# Fitting a minibinder to a VACUOLELESS GAMETOPHYTES-like protein

The surface this binder covers combines strands and loops from the early part of the target chain with helices and loops from much further along, mixing hydrophobic side chains with polar and charged groups. It belongs to the VACUOLELESS GAMETOPHYTES-like protein of Prosopis cineraria, and the sequence used here may be one domain of that protein.

Target sequence: MGSDFEETMNHPCHLQHPIILKSEGAPFQCSGCKELGFGPRYQCHETDCPFVLHYHCATVRPTDRPRIHLFMGNRRFDFLWEPPGGPNRRYCDACGQDVRGFLYQDQYSKHNFDLHPCCMNLKRTISDPNGTVELNLKDKVPSKCVKCKRKGLNNVQSKEAFRGWSYVSSCGNYCYHVYCVKTLILEN

The binder has 66 residues, arranged as three helices and a C-terminal tail.

Starting binder: MAKKVDNKDIDKLYDQIKEIKKENPKISLSEVRKKIFKLNPDYDKSDLNVIIGAIFADPELLDLLL

Here is the predicted structure of the unmutated complex.
């Protein structure tokens, strides 16, 4: 814990300048994973430099031991700074959106399984956006999503849509795709 | 060729929204979006919408996803 809190670091993806821990601030786009961030970040100190990393993106290295994801059958995930093969049709298996930078990848299974860093870090339990129901993270979509009214998310033009992960109430009456929860929060 | 929004653009958008709200403190989110689209015509509207939504989102709810 002590060594995980560094006020300043020299990150291999931005050797030009040190980046400085900032515990809060305006929304940002992570220069690593390319996803929005809202909380702790490491931000470049130089006036016109836009480089910013999520705290959780800045503090993990590809040389670290594989991370185990318990409810995915103890799958092992390597952290990578870029998806192998470059930009393609690869998508996050939790939310269904493109992987554009830093990612966690299961390279040990028959086919690769990819997660955005923020999706690897999804909380096990949340309240729904209206604050009335407790929802639990599932690695499947057991019923129609309350927001989009479908079990599947289209990742292209296909009618046989990707399903991804979901947040589901204990009673089963409320199910939201991980993607749809994020969208509801950003839509206001 | 629409430009993608980067972090310097987000700072600019934040300042633009502050000025819009200063001139009309009771302005609606939908009117803010219209003004921002007019001020930033070269940018991808989808990117602008996401950032505007993030700026207006409830901070407590945002913490749930990070």
């Amino acid at each position: 814990m002590g060594s995980d809190f560094e006020e300043t670091m020299n990150h291999p993806c931005h050797l030009q300048h040190p980046i400085i821990l900032k515990s809060e601030g305006a929304p940002f786009q992570c220069s690593g994973c390319k996803e929005l961030g809202f909380g702790p970040r490491y931000q470049c100190h130089e006036t016109d430099c836009p480089f910013v990393l999520h705290y959780h993106c800045a503090t993990v290295r590809p040389t670290d031991r594989p991370r185990i994801h318990l409810f995915m059958g103890n799958r092992r995930f390597d952290f990578l700074w870029e998806p192998p093969g470059g930009p393609n049709r690869r998508y996050c298996d939790a939310c269904g959106q493109d992987v554009r930078g830093f990612l966690y990848q299961d390279q040990y299974s028959k086919h690769n399984f990819d997660l955005h860093p923020c999706c690897m870090n999804l909380k096990r339990t949340i309240s729904d956006p209206n604050g009335t129901v407790e929802l639990n993270l599932k690695d499947k979509v057991p019923s129609k999503c309350v927001k989009c009214k479908r079990k599947g998310l289209n990742n292209v033009q296909s009618k046989e849509a990707f399903r991804g992960w979901s947040y589901v109430s204990s009673c089963g009456n409320y199910c939201y795709h991980v993607y749809c929860v994020k969208t509801l929060i950003l839509e206001n | 060729m629409a430009k993608k929004v980067d972090n310097k653009d987000i700072d600019k958008l934040y300042d633009q929204i502050k000025e819009i709200k200063k001139e009309n403190p009771k302005i609606s989110l939908s009117e803010v979006r219209k003004k921002i689209f007019k001020l930033n015509p070269d940018y991808d509207k989808s990117d602008l919408n996401v950032i505007i939504g993030a700026i207006f989102a409830d901070p407590e709810l945002l913490d749930l996803l990070l």

All structures here are computed, so every effect on binding is a prediction rather than a measurement. Each step makes one or more replacements in the running best binder and is judged against it.

## Helix 3 and the tail

What happens when Ile51→Glu puts a charge on the binder's third helix? The replacement is predicted to weaken binding greatly. Ile51 only grazes the target's Leu36, yet with glutamate there the binder has no reliable placement on the target. A charge may be unwelcome beside that leucine, but so slight a contact does not explain the size of the loss.

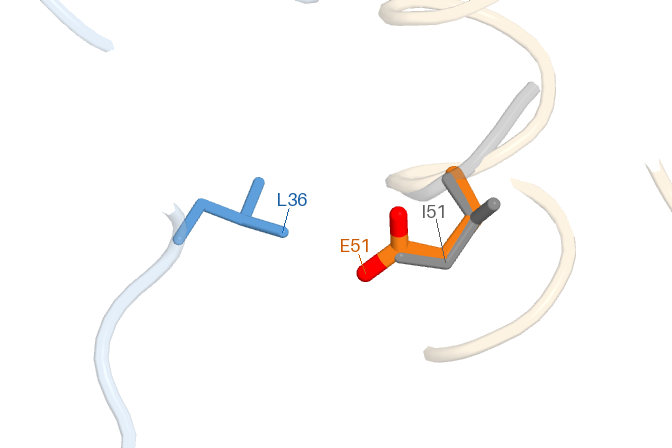
Ile51→Glu is laid onto the earlier design's pose near target Leu36, with the old side chain gray, the new one orange and the target's residues blue. Throughout, dashed lines are the polar contacts of just the one model drawn; the description keeps to bonds found in a majority of the models.

How does the tail respond to Leu65→Phe? Binding is predicted to strengthen greatly, and this design becomes the running best. Leucine rests against the target's Lys182. Phenylalanine keeps that contact and reaches target Phe38, Ile185 and Leu186, while its backbone hydrogen-bonds to target His54. The broad ring probably bridges hydrophobic groups on a target loop and helix that leucine cannot span. Elsewhere, binder Asn7 gains contact with target Phe28, and the backbone of binder Ala57 loses its hydrogen bond to target Asn188.

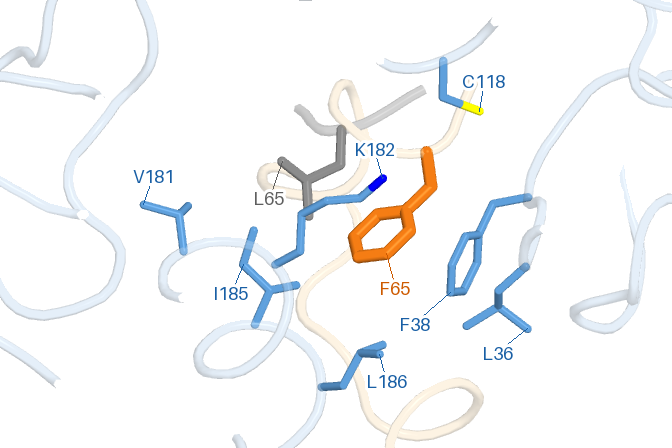
Leu65→Phe is shown among target residues including Phe38, Lys182, Ile185 and Leu186.

With Phe65 in place, what does Ala54→Met do in helix 3? It is predicted to weaken binding sharply, so alanine stays. The alanine's methyl group lies against the target's Pro27 and Phe38, whereas the methionine variant yields no trustworthy model of the complex. The longer side chain may be hard to accommodate in this version of the interface.

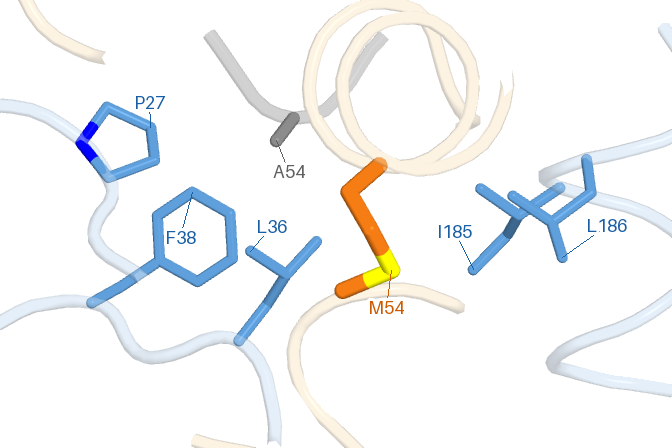
Ala54→Met appears with target Pro27, Leu36, Phe38, Ile185 and Leu186.

What about an aromatic ring next door to Phe65, through Leu64→Phe? This step is predicted to weaken binding. Leu64 nestles among the target's Leu122, Ile126, Val181 and Lys182, and its backbone hydrogen-bonds to that lysine. Phenylalanine picks up target Tyr167 and Ile185 but gives up Ile126 and the hydrogen bond. The ring seems to seat the tail differently, and the new contacts apparently do not repay those lost.

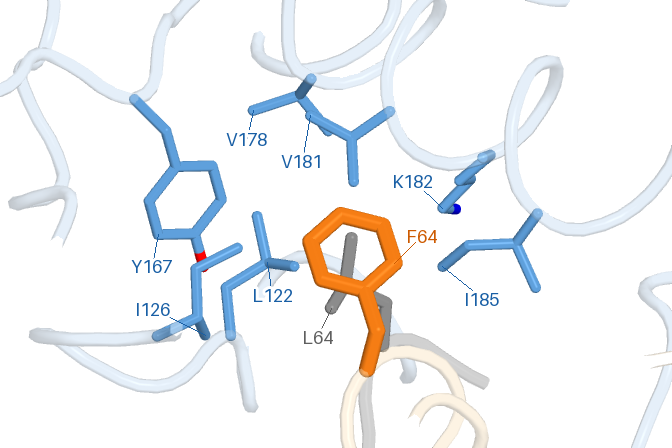
Leu64→Phe is drawn with target residues including Leu122, Ile126, Tyr167 and Lys182.

How does a shorter, branched side chain fare in Ala54→Val? A large weakening of binding is predicted. Alanine's fit against target Pro27 and Phe38 gives way to a complex with no dependable arrangement. Valine branches right beside the backbone, which may crowd this contact and generally suits a helix less well than alanine does.

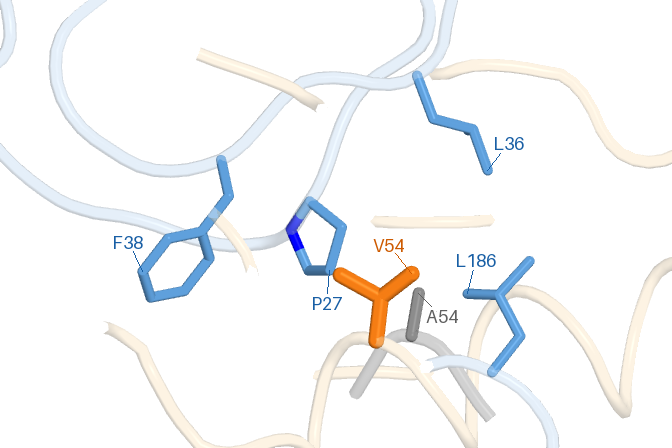
Ala54→Val is shown beside target Pro27, Leu36, Phe38 and Leu186.

What follows from changing two neighbours together, Ala54→Glu + Ile55→Ala? The pair is predicted to weaken binding severely. Both original residues touch the target's Pro27, and Ala54 also meets target Phe38, but the variant cannot be placed with confidence. A charge against a nonpolar patch could be responsible, as could the loss of isoleucine's bulk. This step cannot separate the two.

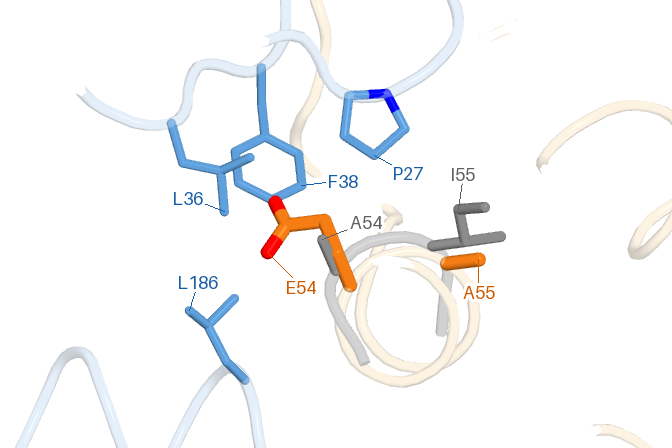
Ala54→Glu + Ile55→Ala is laid onto the earlier design's pose with target Pro27, Leu36, Phe38 and Leu186.

What is the effect of trading a tail charge for a hydrophobic chain with Asp63→Met? Predicted binding becomes much weaker. Asp63 lies against the target's Lys123 and forms a salt bridge with it. Methionine cannot pair with a positive charge, which plausibly explains why no convincing bound arrangement emerges.

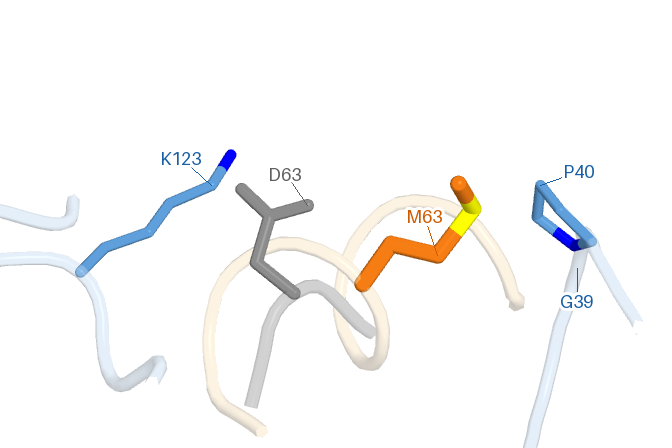
Asp63→Met appears near target Gly39, Pro40 and Lys123.

Does removing one carbon matter, as in Ile55→Val? Binding is predicted to stay about the same, and the running best keeps isoleucine. Valine still touches the target's Pro27, although binder Asn7 loses contact with target Phe28. Either branched hydrophobic side chain seems able to cover the proline ring.

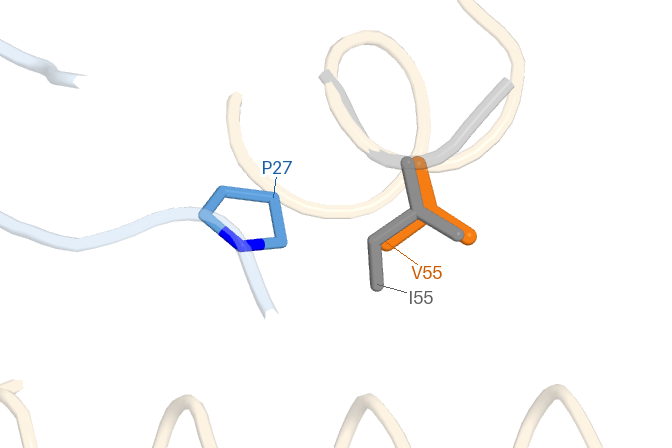
Ile55→Val is shown with target Pro27.

## Helices 1 and 3 beside the target's polar groups

What does a longer acidic side chain do in helix 1, with Asp11→Glu? It is predicted to strengthen binding, and Glu11 joins Phe65 in the running best. Aspartate scarcely reaches the target's Ala26 and Gln43, while glutamate hydrogen-bonds to Gln43. The extra methylene probably supplies the needed reach without changing the charge. The gain comes even though binder Ile10 parts from target Phe28, and binder Leu29 from target Asn188.

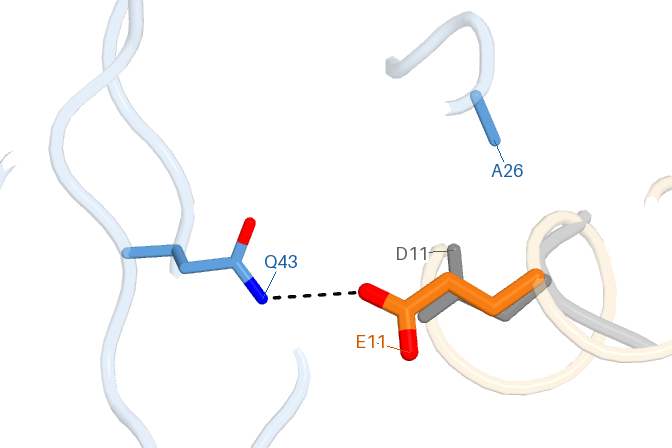
Asp11→Glu is drawn with target Ala26 and Gln43.

How does helix 3 take the smaller side chain of Phe56→Val? The replacement is predicted to weaken binding greatly. Both residues merely brush the target's Asn188, and farther away binder Leu64 loses contact with target Leu122. These contacts hardly account for so large an effect. One possibility is that the ring supports the binder's own fold.

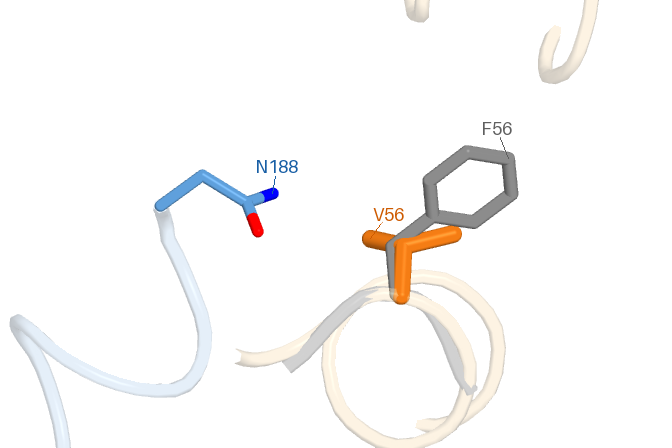
Phe56→Val appears beside target Asn188.

What happens when Asn7→Ala removes an amide from helix 1? Binding is expected to weaken sharply. Asn7 sits against the target's Phe28, Pro50 and Val52 and hydrogen-bonds to the backbone of target Gln29 and Pro50, linking two separate stretches of chain. Alanine's side chain can form neither bond, a likely reason that the binder's position becomes uncertain.

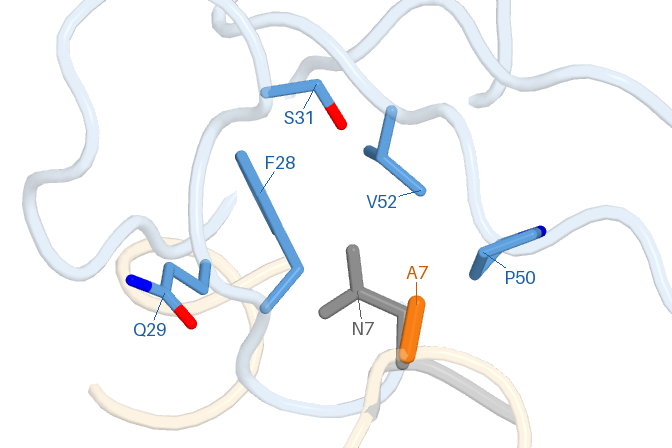
Asn7→Ala is laid onto the earlier design's pose among target Phe28, Gln29, Ser31, Pro50 and Val52.

And if the position stays polar, with Asn7→His? This too is predicted to weaken binding greatly, leaving no reliable complex. Histidine can form hydrogen bonds, but its ring is larger and spaces its polar atoms differently. The target backbone at Gln29 and Pro50 appears to call for asparagine's particular geometry.

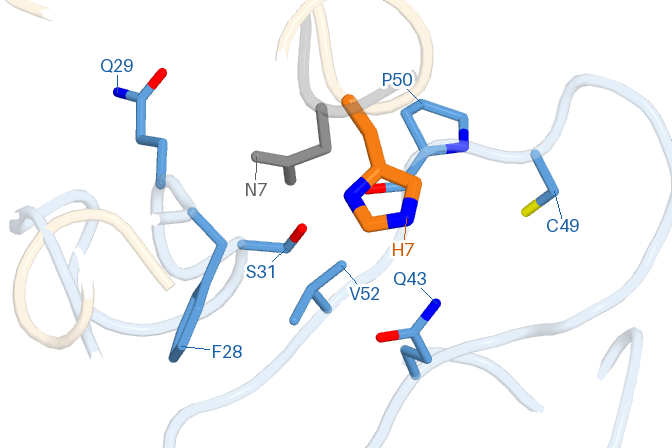
Asn7→His is shown with target residues including Phe28, Gln29, Pro50 and Val52.

## The tip of the tail and its surroundings

What comes of pairing that histidine with a large terminal ring, in Asn7→His + Leu66→Trp? The combination is predicted to weaken binding, and neither replacement is kept. His7 retains only the contact with target Pro50, without the hydrogen bonds. Binder Asp6 also loses target Pro50, and binder Lys8 loses target Asp48 and Cys49.

At the tip, Leu66 touches only target Phe38, whereas tryptophan adds target Leu36, Lys182, Ile185 and Leu186 and bonds through its backbone to target His54. Since histidine alone fares worse, tryptophan seems to offset part of the damage, though it is not tested alongside Asn7.

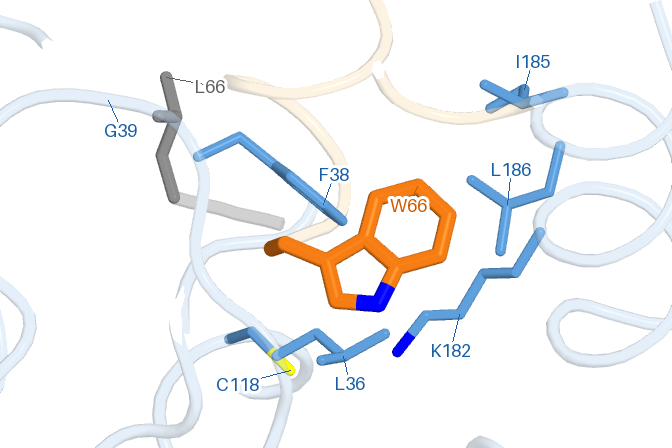
Leu66→Trp is drawn among target residues including Leu36, Phe38, Lys182, Ile185 and Leu186.

What if two tail leucines turn polar, through Leu61→Gln + Leu66→Arg? Together they are predicted to strengthen binding, and both enter the running best. Gln61 preserves leucine's contacts with the target's Pro129 and Ile185 and adds hydrogen bonds to the backbone of target Asp128 and Pro129. Arg66 exchanges packing against target Phe38 for a hydrogen bond to that residue's backbone. Long polar side chains plausibly suit these loops, where backbone groups are available as partners, but neither replacement can be credited alone.

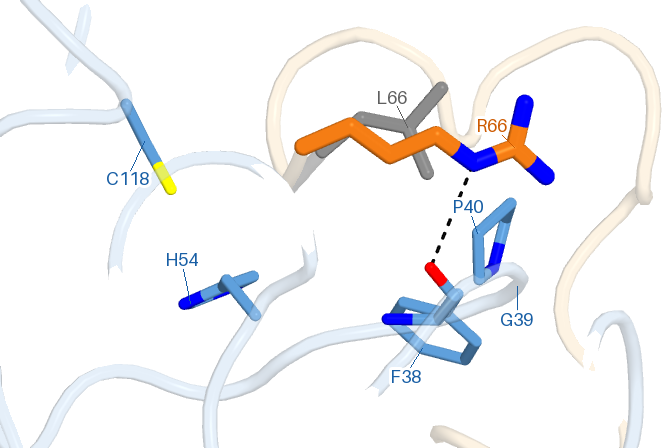
Leu66→Arg appears with target Phe38, Gly39, Pro40, His54 and Cys118.

How does Ala54→Met behave alongside this altered tail? Now predicted binding is essentially unchanged, and alanine is retained. Methionine keeps the contact with target Pro27 and reaches target Leu36 and Leu186 in place of Phe38. Some contacts appear elsewhere, but binder Phe65 loses target Phe38 and Ile185, and binder Arg66 loses its hydrogen bond, so gains and losses may cancel. The contrast with the earlier methionine step suggests that tolerance at position 54 depends on the tail.

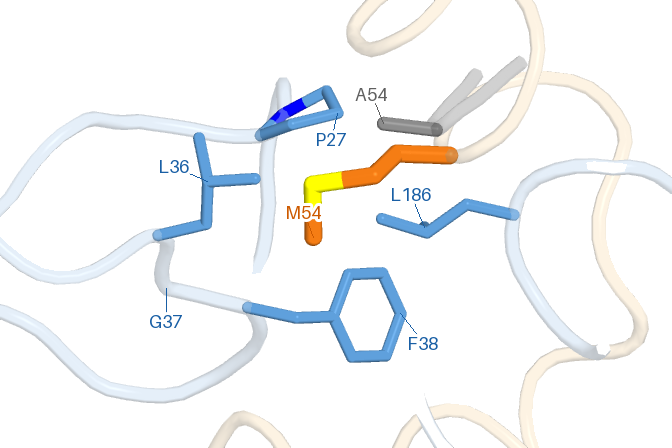
Ala54→Met is shown with target Pro27, Leu36, Gly37, Phe38 and Leu186.

What results from Ala57→Ser + Arg66→Gln, at opposite ends of the tail? This step is predicted to weaken binding. Ala57 only skims the target's Ile185 and Asn188, while serine hydrogen-bonds to the backbone of that isoleucine. Gln66 lacks arginine's bond to target Phe38 and instead bonds through its own backbone to target Asn121. Binder Leu64 also slips off target Val181, and binder Phe65 off target Leu36. Either replacement could be behind the looser packing.

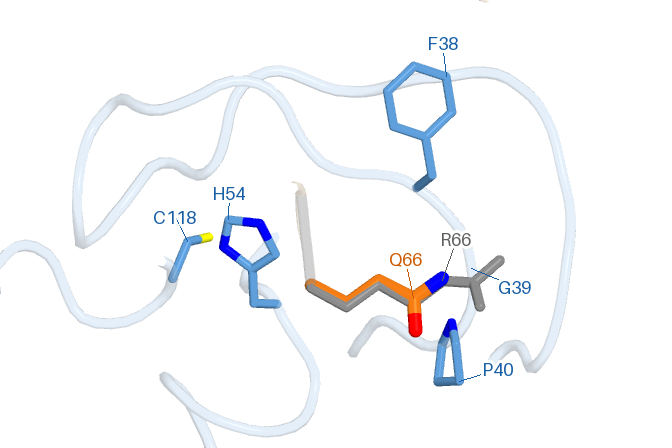
Arg66→Gln is drawn near target Phe38, Gly39, Pro40, His54 and Cys118.

What does Ala57→Ser do by itself? It is also predicted to weaken binding, so alanine remains. Serine again bonds to the backbone of target Ile185, but binder Phe65 loses target Leu36, and binder Arg66 loses its bond to target Phe38. Serine alone is thus enough to incur a cost, perhaps because its new hydrogen bond draws the tail away from more useful contacts.

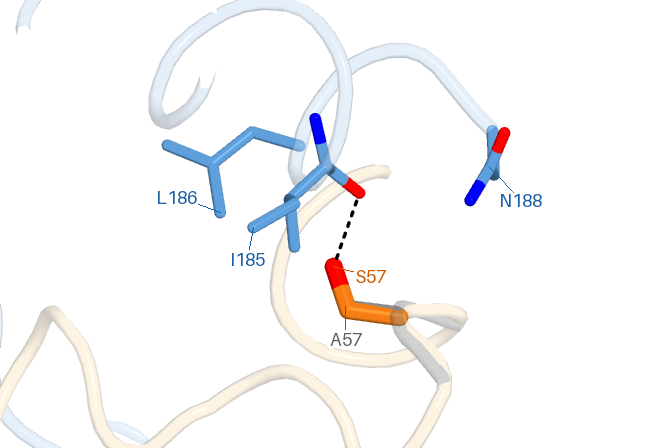
Ala57→Ser appears beside target Ile185, Leu186 and Asn188.

## The whole interface

The best design overall carries Asp11→Glu + Leu61→Gln + Leu65→Phe + Leu66→Arg. It is predicted to bind much more strongly than the starting binder, and its interface is modelled with confidence.

Final binder: MAKKVDNKDIEKLYDQIKEIKKENPKISLSEVRKKIFKLNPDYDKSDLNVIIGAIFADPEQLDLFR

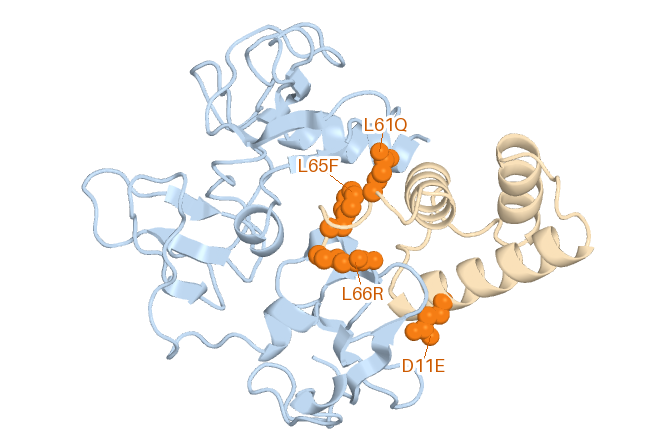
The whole final complex shows the target in pale blue and the binder in pale orange, with side chains that differ from the start as orange spheres.

On binder helix 1, the predictions favor polar side chains of a particular shape and length: asparagine at 7 for the backbone of target Gln29 and Pro50, and glutamate at 11 to reach target Gln43. On helix 3, they favor alanine at 54 and isoleucine or valine at 55 against target Pro27, with binder Ile51 and Phe56 preserved despite their faint contacts. Methionine at 54 is tolerated only with the more polar tail.

In the tail, they favor phenylalanine at 65 between target Phe38 and the helix bearing Lys182, Ile185 and Leu186, supported by leucine at 64 and by aspartate at 63 opposite target Lys123. Glutamine at 61 and arginine at 66, taken as a pair, add hydrogen bonds to the target's loop backbones.

The predictions argue against glutamate at 51, valine at 54 or 56, phenylalanine at 64 and serine at 57, and against giving up either the amide at 7 or the salt bridge at 63.